# Editing a minibinder against a DUF19 protein

The target is a DUF19 domain-containing protein from Patellogastropoda, the true limpets. Its site is a mostly helical surface, with a hydrophobic patch bordered by acidic side chains.

Target sequence: MVPLIFLVFVVFGKGESNMLEQQHDDCIWQVYDCYKELTPIYNAIQSFNLEPLSKGRNLINICRQLPLAMQCQNAYKCDASESTKKYLQSSTEIYNFVCNERVAIKMERKCWKNLKYKQSLKECTSEFKLKSQNEVCSDVSILKNCLSDRLSAIDDCSVLAEIFLDYLVDKVSVHFIGNAC

Starting 67-residue minibinder: SVEYFKEKYPEFASFVEEYVKENPGITKPTFETLLEAYKAFKKKTKTKMSRIEVARILYDFLKIFLS

Predicted complex (target, then binder):
């Protein structure tokens, strides 16, 4: 899946070409840059590939950057659209969630490394497509049920992994799809 | 509302309230704590609800009673 930062540029840049919108983009890019050290979390949650975050001290080191990123963001007063504000807020909520639950991510490392987990992600997401707003919440529910069902059959995955992914899907859905279910 | 939620799931509310009292070292509603509470709940209570539904309700009550 293409990073949502790229999609935001495509949406805002297309059909819009005035100086005020360009200045908003410049300011918002400064705020996105504040979060550049959190990119490993952002990349992991796009594909639900949690294995890199669970290795060694990776997540501890990344999460030390979150308060600094938030402090950096506070230095900017961007006149951003409501959709951009919600995008930034939902990404910050994901970072807080992942960092608050870093112990759980590390505990389930064997799950995230398991080839059956990776296969389940591929299979459960293969039918997930952008559809009408009415169908998005059904697709999210199907994805959550698919993952829970598949993970329950994987010995290396505990109910903790199922719960974590269930919550993560909700937060990812708000961020990438714009729909709270 | 919190009171409505307690009335809807009285077995969960009672369990978590007692669990927190019996384990005073628990100060934060982490997923680590949730897993141990979940295991204890499953030993004491039969339910037709899914594993995820049970876990989400327990987590919500952990947040309520530890706030």
């Amino acid at each position: 899946m293409v990073p949502l930062i790229f999609l935001v540029f495509v949406v805002f840049g297309k059909g819009e070409s005035n100086m005020l919108e360009q200045q908003h983009d410049d300011c918002i890019w400064q705020v996105y840059d504040c979060y550049k050290e959190l990119t490993p979390i952002y990349n992991a949650i796009q594909s639900f590939n949690l294995e890199p975050l669970s290795k060694g001290r990776n997540l501890i080191n990344i999460c030390r950057q979150l308060p600094l990123a938030m402090q950096c963001q506070n230095a900017y007063k961007c006149d951003a659209s409501e959709s951009t504000k919600k995008y930034l807020q939902s990404s910050t909520e994901i970072y807080n969630f992942v960092c608050n639950e870093r112990v759980a991510i590390k505990m389930e490392r064997k799950c995230w490394k398991n080839l059956k987990y990776k296969q389940s992600l591929k299979e459960c997401t293969s039918e997930f497509k952008l559809k009408s707003q009415n169908e998005v919440c059904s697709d999210v529910s199907i994805l959550k049920n698919c993952l829970s069902d598949r993970l329950s059959a994987i010995d290396d995955c505990s109910v903790l992994a199922e719960i974590f992914l269930d919550y993560l899907v909700d937060k990812v859905s708000v961020h990438f799809i714009g729909n709270a279910c | 509302s919190v009171e409505y939620f307690k009335e809807k799931y009285p077995e969960f509310a009672s369990f978590v309230e007692e669990y927190v009292k019996e384990n005073p070292g628990i100060t934060k509603p982490t997923f680590e704590t949730l897993l141990e509470a979940y295991k204890a709940f499953k030993k004491k209570t039969k339910t037709k609800m899914s594993r995820i539904e049970v876990a989400r309700i327990l987590y919500d009550f952990l947040k309520i009673f530890l706030s």

The binder's third helix presents F31, E32, L34, L35 and Y38 to the site, and its fourth presents R51, I52, A55, R56 and Y59. All structures and binding outcomes here are computed predictions, not measurements. Each variant is made from, and compared with, the best design so far, called the incumbent.

## The face of helices 3 and 4

The first variant combines T33N and L35F in helix 3 and underperforms the start badly in silico. Binder L35 rests on target L160, while T33 has no stable partner. The variant cannot be placed reliably, and neither edit can be blamed alone.

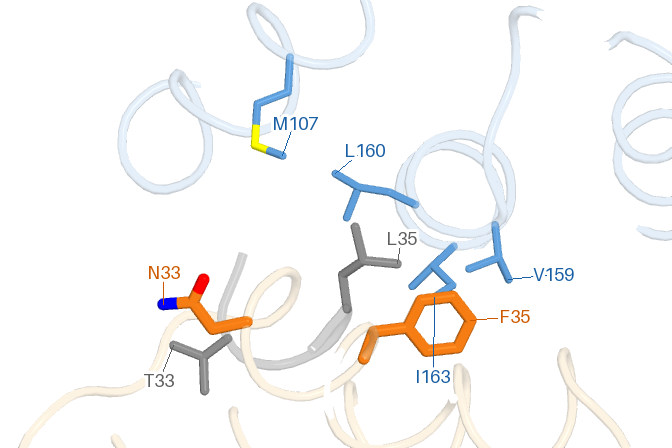
L35F and T33N overlaid on the earlier pose near target M107, V159, L160 and I163, with old side chains gray, new ones orange and target residues blue. Throughout, dashed lines are the polar contacts of just the one model drawn; the text counts only contacts that most of the models share.

L34F with R56Y also underperforms by a wide margin. Binder L34 touches target I163, and R56 forms salt bridges with target D166 and D170. No dependable pose emerges, but losing the charge or crowding the interface with rings could be responsible.

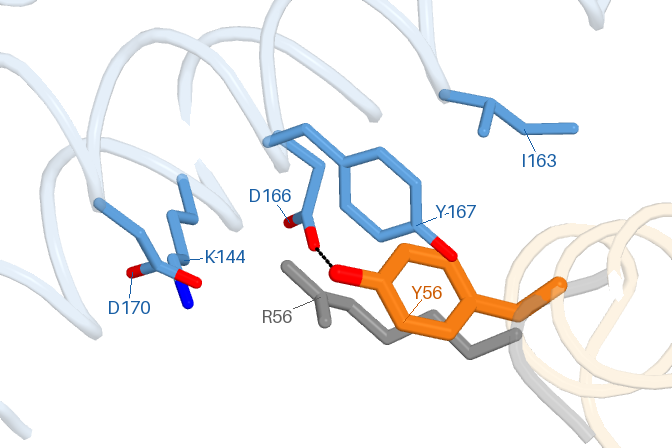
R56Y beside target K144, I163, D166, Y167 and D170.

Pairing E32D with I52N gives a variant that heavily underperforms. Binder E32 lies against target V103 and M107, and I52 against E162, I163 and D166. The new contacts are uncertain, though polar asparagine seems a poor substitute for hydrocarbon packing.

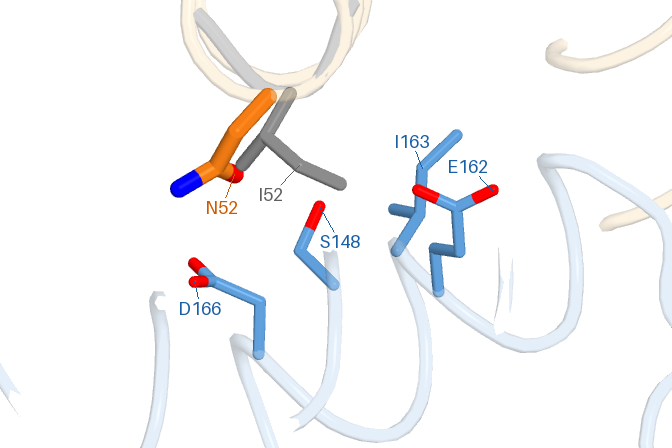
I52N overlaid on the earlier pose, near target S148, E162, I163 and D166.

## The loop before helix 4

M49L performs about level with the incumbent in silico and is not kept. Neither side chain holds a steady contact with the target from this loop, which probably explains the indifference.

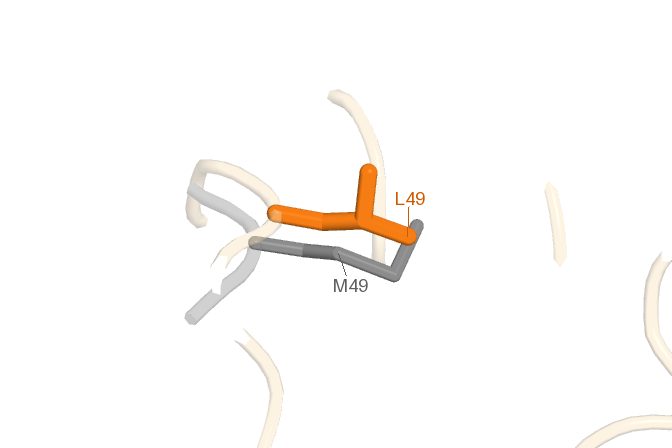
M49L, with no target residue near enough to draw.

## The hydrophobic patch and its acidic border

F31R, in helix 3, greatly underperforms. The phenylalanine nestles among target F97, E101, L160, I163, F164 and Y167, and its backbone hydrogen-bonds to E101. Arginine yields no trustworthy pose; presumably this largely nonpolar pocket suits a plain ring better than a charge.

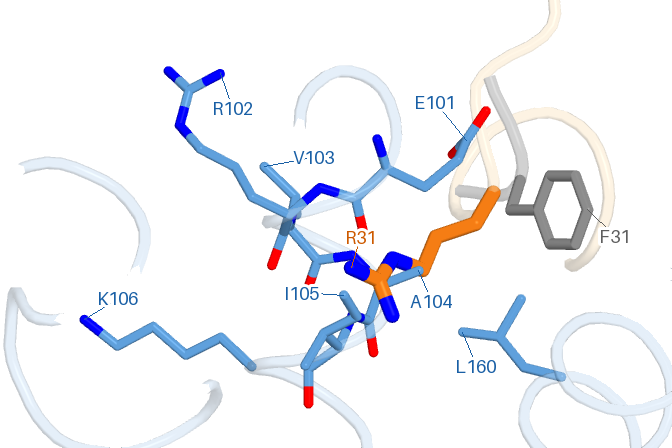
F31R overlaid on the earlier pose, with target residues including E101, V103, A104 and L160.

With P29H and I52R, the design again underperforms severely. Binder P29, in a loop, only grazes target E101, whereas I52 sits within the interface. Arginine might seem suited to target E162 and D166, but could fit poorly against I163. With two edits and an unresolved pose, that remains conjecture.

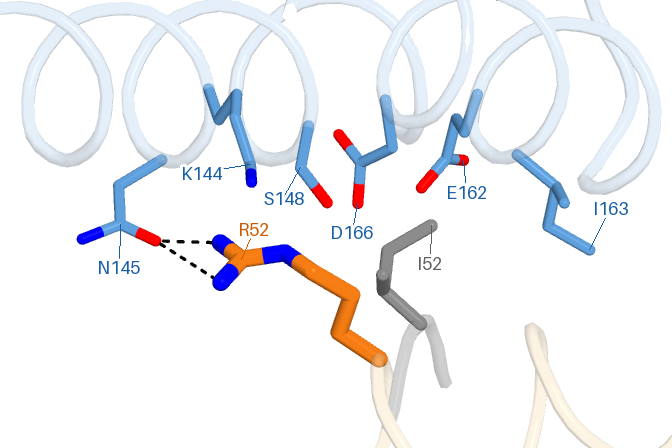
I52R among target K144, N145, S148, E162, I163 and D166.

F31W with E32H underperforms in silico. Tryptophan keeps target L160 but leaves the aromatic pocket for A104, M107 and E108, hydrogen-bonding to the last. Histidine loses the packing E32 had. Binder Y59 gains a hydrogen bond to target E101, but binder L34 and A55 come off I163, suggesting that the helices seat differently.

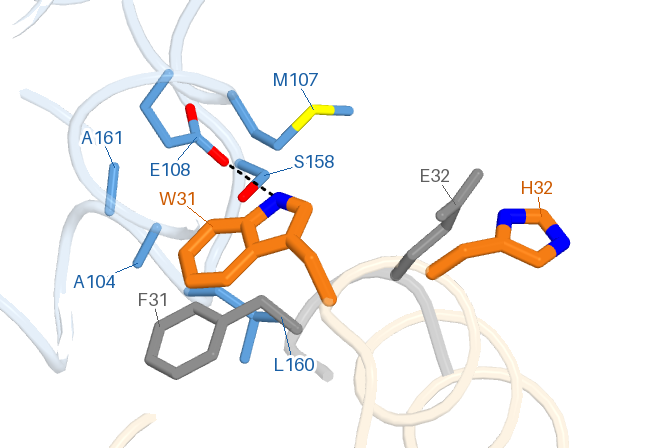
F31W and E32H near target A104, M107, E108 and L160, with the old binder overlaid on the new pose.

Shortening two helix 4 side chains, R51A and I52V, makes the design underperform. Alanine gives up the salt bridge to target E162 and only brushes V159, while valine keeps E162 and D166 but misses I163. Either loss could matter.

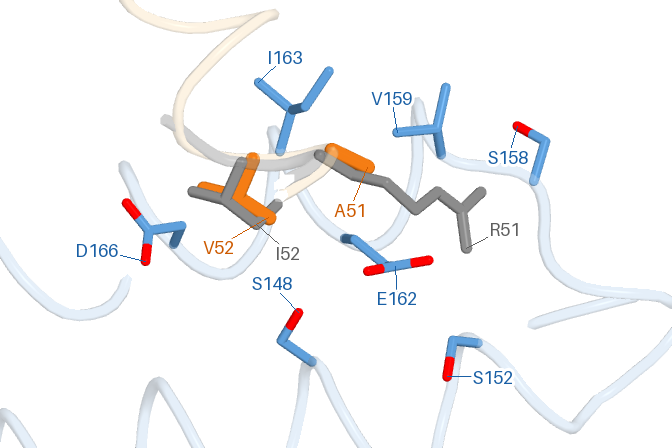
R51A and I52V facing target V159, E162, I163 and D166.

F31Y alone underperforms the incumbent. It adds only a hydroxyl, yet the pose becomes uncertain. The pocket around target F97 and F164 may lack room, or a well-placed hydrogen-bond partner, for that group.

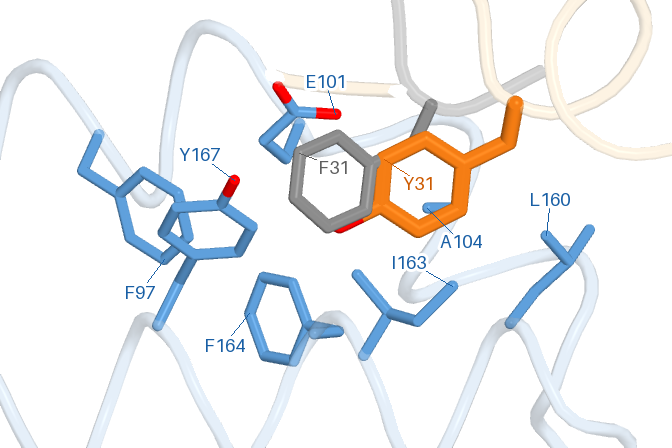
F31Y among target F97, E101, L160, I163, F164 and Y167.

The variant carrying E32N and R56I underperforms too. Isoleucine cannot reproduce the salt bridges to target D166 and D170, and asparagine puts a short polar group where E32 meets target V103 and M107. No reliable pose helps to separate these effects.

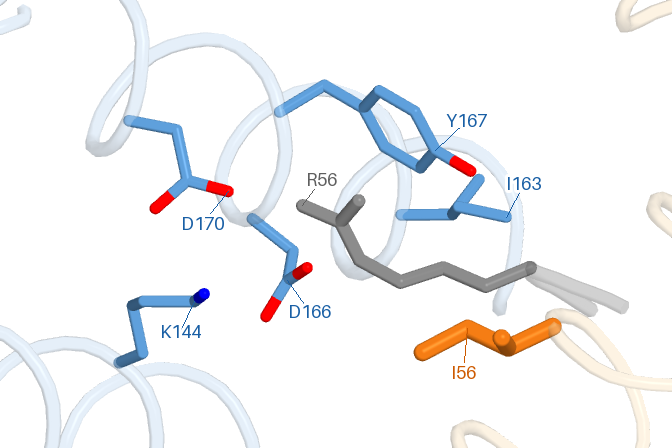
R56I near target K144, I163, D166, Y167 and D170.

Together, F31G and R56F underperform drastically in silico. Glycine removes the ring from the target's pocket and may loosen helix 3, while phenylalanine cannot pair with the target's aspartates. The variant's placement is unclear, and the starting design remains the incumbent.

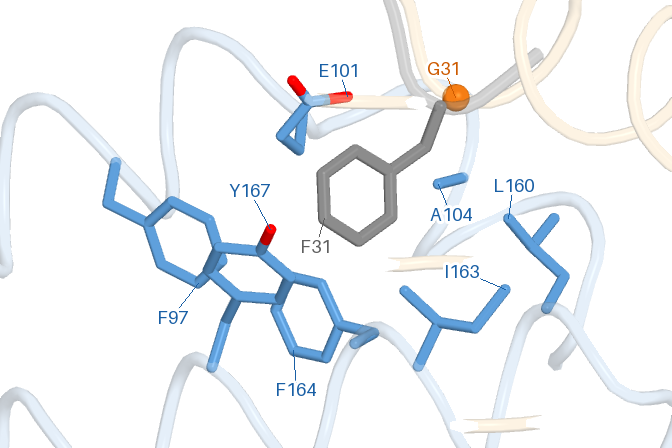
F31G overlaid on the earlier pose, amid target F97, E101, L160, I163, F164 and Y167.

## Packing around target V103, L160 and I163

T45H with I52L outperforms the start in silico, and both edits carry forward. Loop position 45 has no lasting target contact before or after, and leucine keeps isoleucine's partners, target E162, I163 and D166. Binder R51 now reaches target S152 and S158 and hydrogen-bonds to the C157 backbone, while R56 loses contacts, including its D170 salt bridge and its hydrogen bond to the D166 backbone. Leucine's different branching may let helix 4 settle better, though its effect is not isolated.

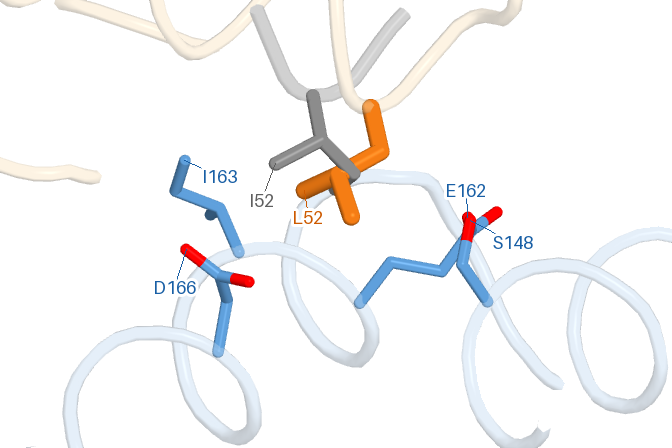
I52L against target S148, E162, I163 and D166.

On this new incumbent, L35K with L52V underperforms sharply. Lysine still touches target L160 but brings a charge to a nonpolar surface, and valine again falls short of I163. Binder R56 regains its bridge to target D170, apparently too little to compensate.

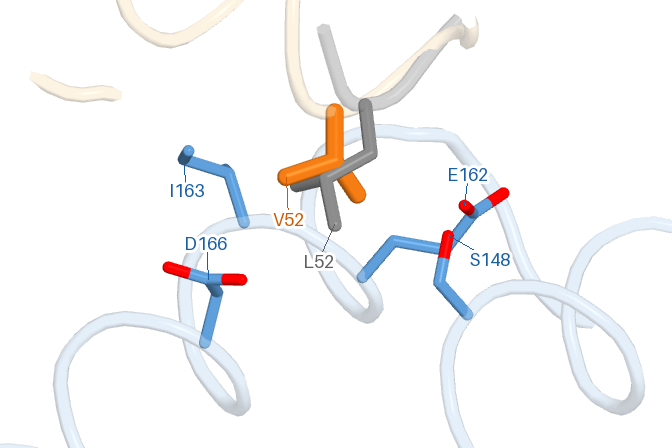
L52V beside target S148, E162, I163 and D166.

E32A outperforms by a large margin in silico and becomes the incumbent. By this stage the glutamate only skims target V103, whereas alanine packs against it. This single edit earns the credit, although so small a contact change hardly explains the size of the gain. Alanine also favors helices and removes a negative charge near an acidic target surface, both plausible contributions.

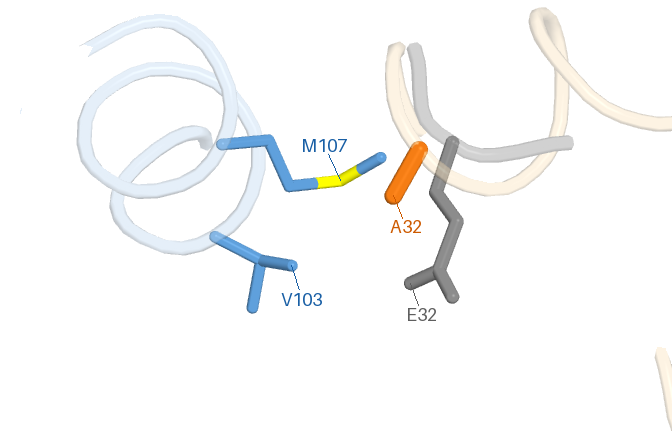
E32A next to target V103 and M107.

Combining L35F and R56K outperforms that design, and both are kept. Where leucine touched only target L160, phenylalanine also covers M107, S158 and V159. Lysine preserves the D166 salt bridge and lies against I163, despite the like charge of target K144 nearby. Broader packing may help, but the edits are not separated. The earlier setback with L35F may therefore reflect its partner T33N or the different background.

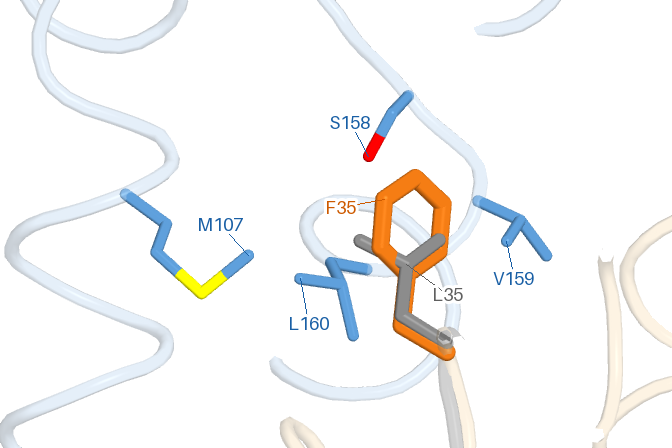
L35F against target M107, S158, V159 and L160.

F31P with F35K strongly underperforms in silico and is discarded. The binder shifts: proline meets target S158 and L160 instead of the aromatic pocket, lysine finds no steady partner, and binder A32 and L34 lose their packing. Removing both rings probably leaves helix 3 without its anchors.

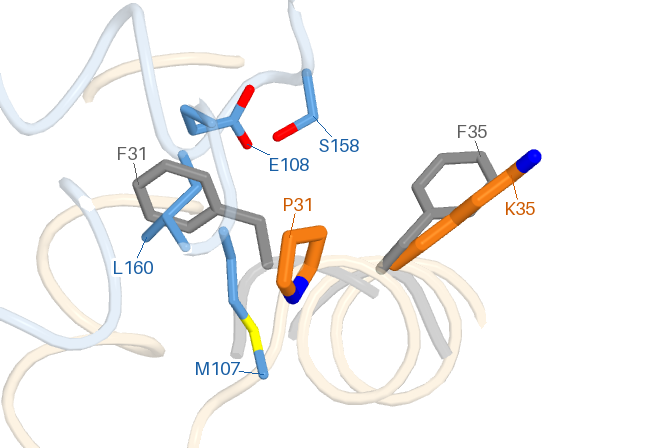
F31P and F35K near target M107, E108, S158 and L160, with the old binder overlaid on the new pose.

## The whole interface

The best design carries E32A, L35F, T45H, I52L and R56K. It far outperforms the start in silico, and its interface is predicted with confidence.

Final sequence: SVEYFKEKYPEFASFVEEYVKENPGITKPTFATLFEAYKAFKKKHKTKMSRLEVAKILYDFLKIFLS

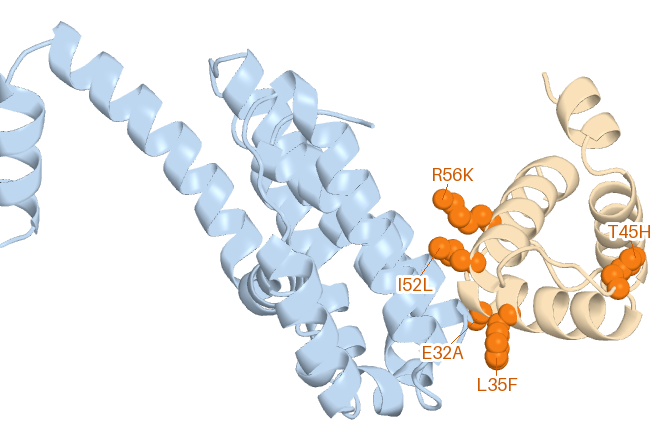
The final complex, target pale blue and binder pale orange, with side chains that differ from the start as orange spheres.

The predictions favor a hydrophobic face on binder helix 3: phenylalanine at 31 in the pocket of target F97, F164 and Y167, a small alanine at 32 against V103, and a large nonpolar side chain at 35 over L160. Binder L34 and Y38 complete this face on target I163 and V159.

On helix 4, they favor arginine at 51 to pair with target E162, leucine at 52 to reach I163, and a positive charge at 56 for D166. Binder Y59 rests on target Y167 but, like Y38, is untested. Loop positions 45 and 49 offer no steady contact.

The clearest thing to avoid is replacing binder F31, even with tyrosine. Lysine at 35, valine or polar residues at 52, and uncharged residues at 56 also look unfavorable for predicted binding, though that evidence comes entirely from paired edits.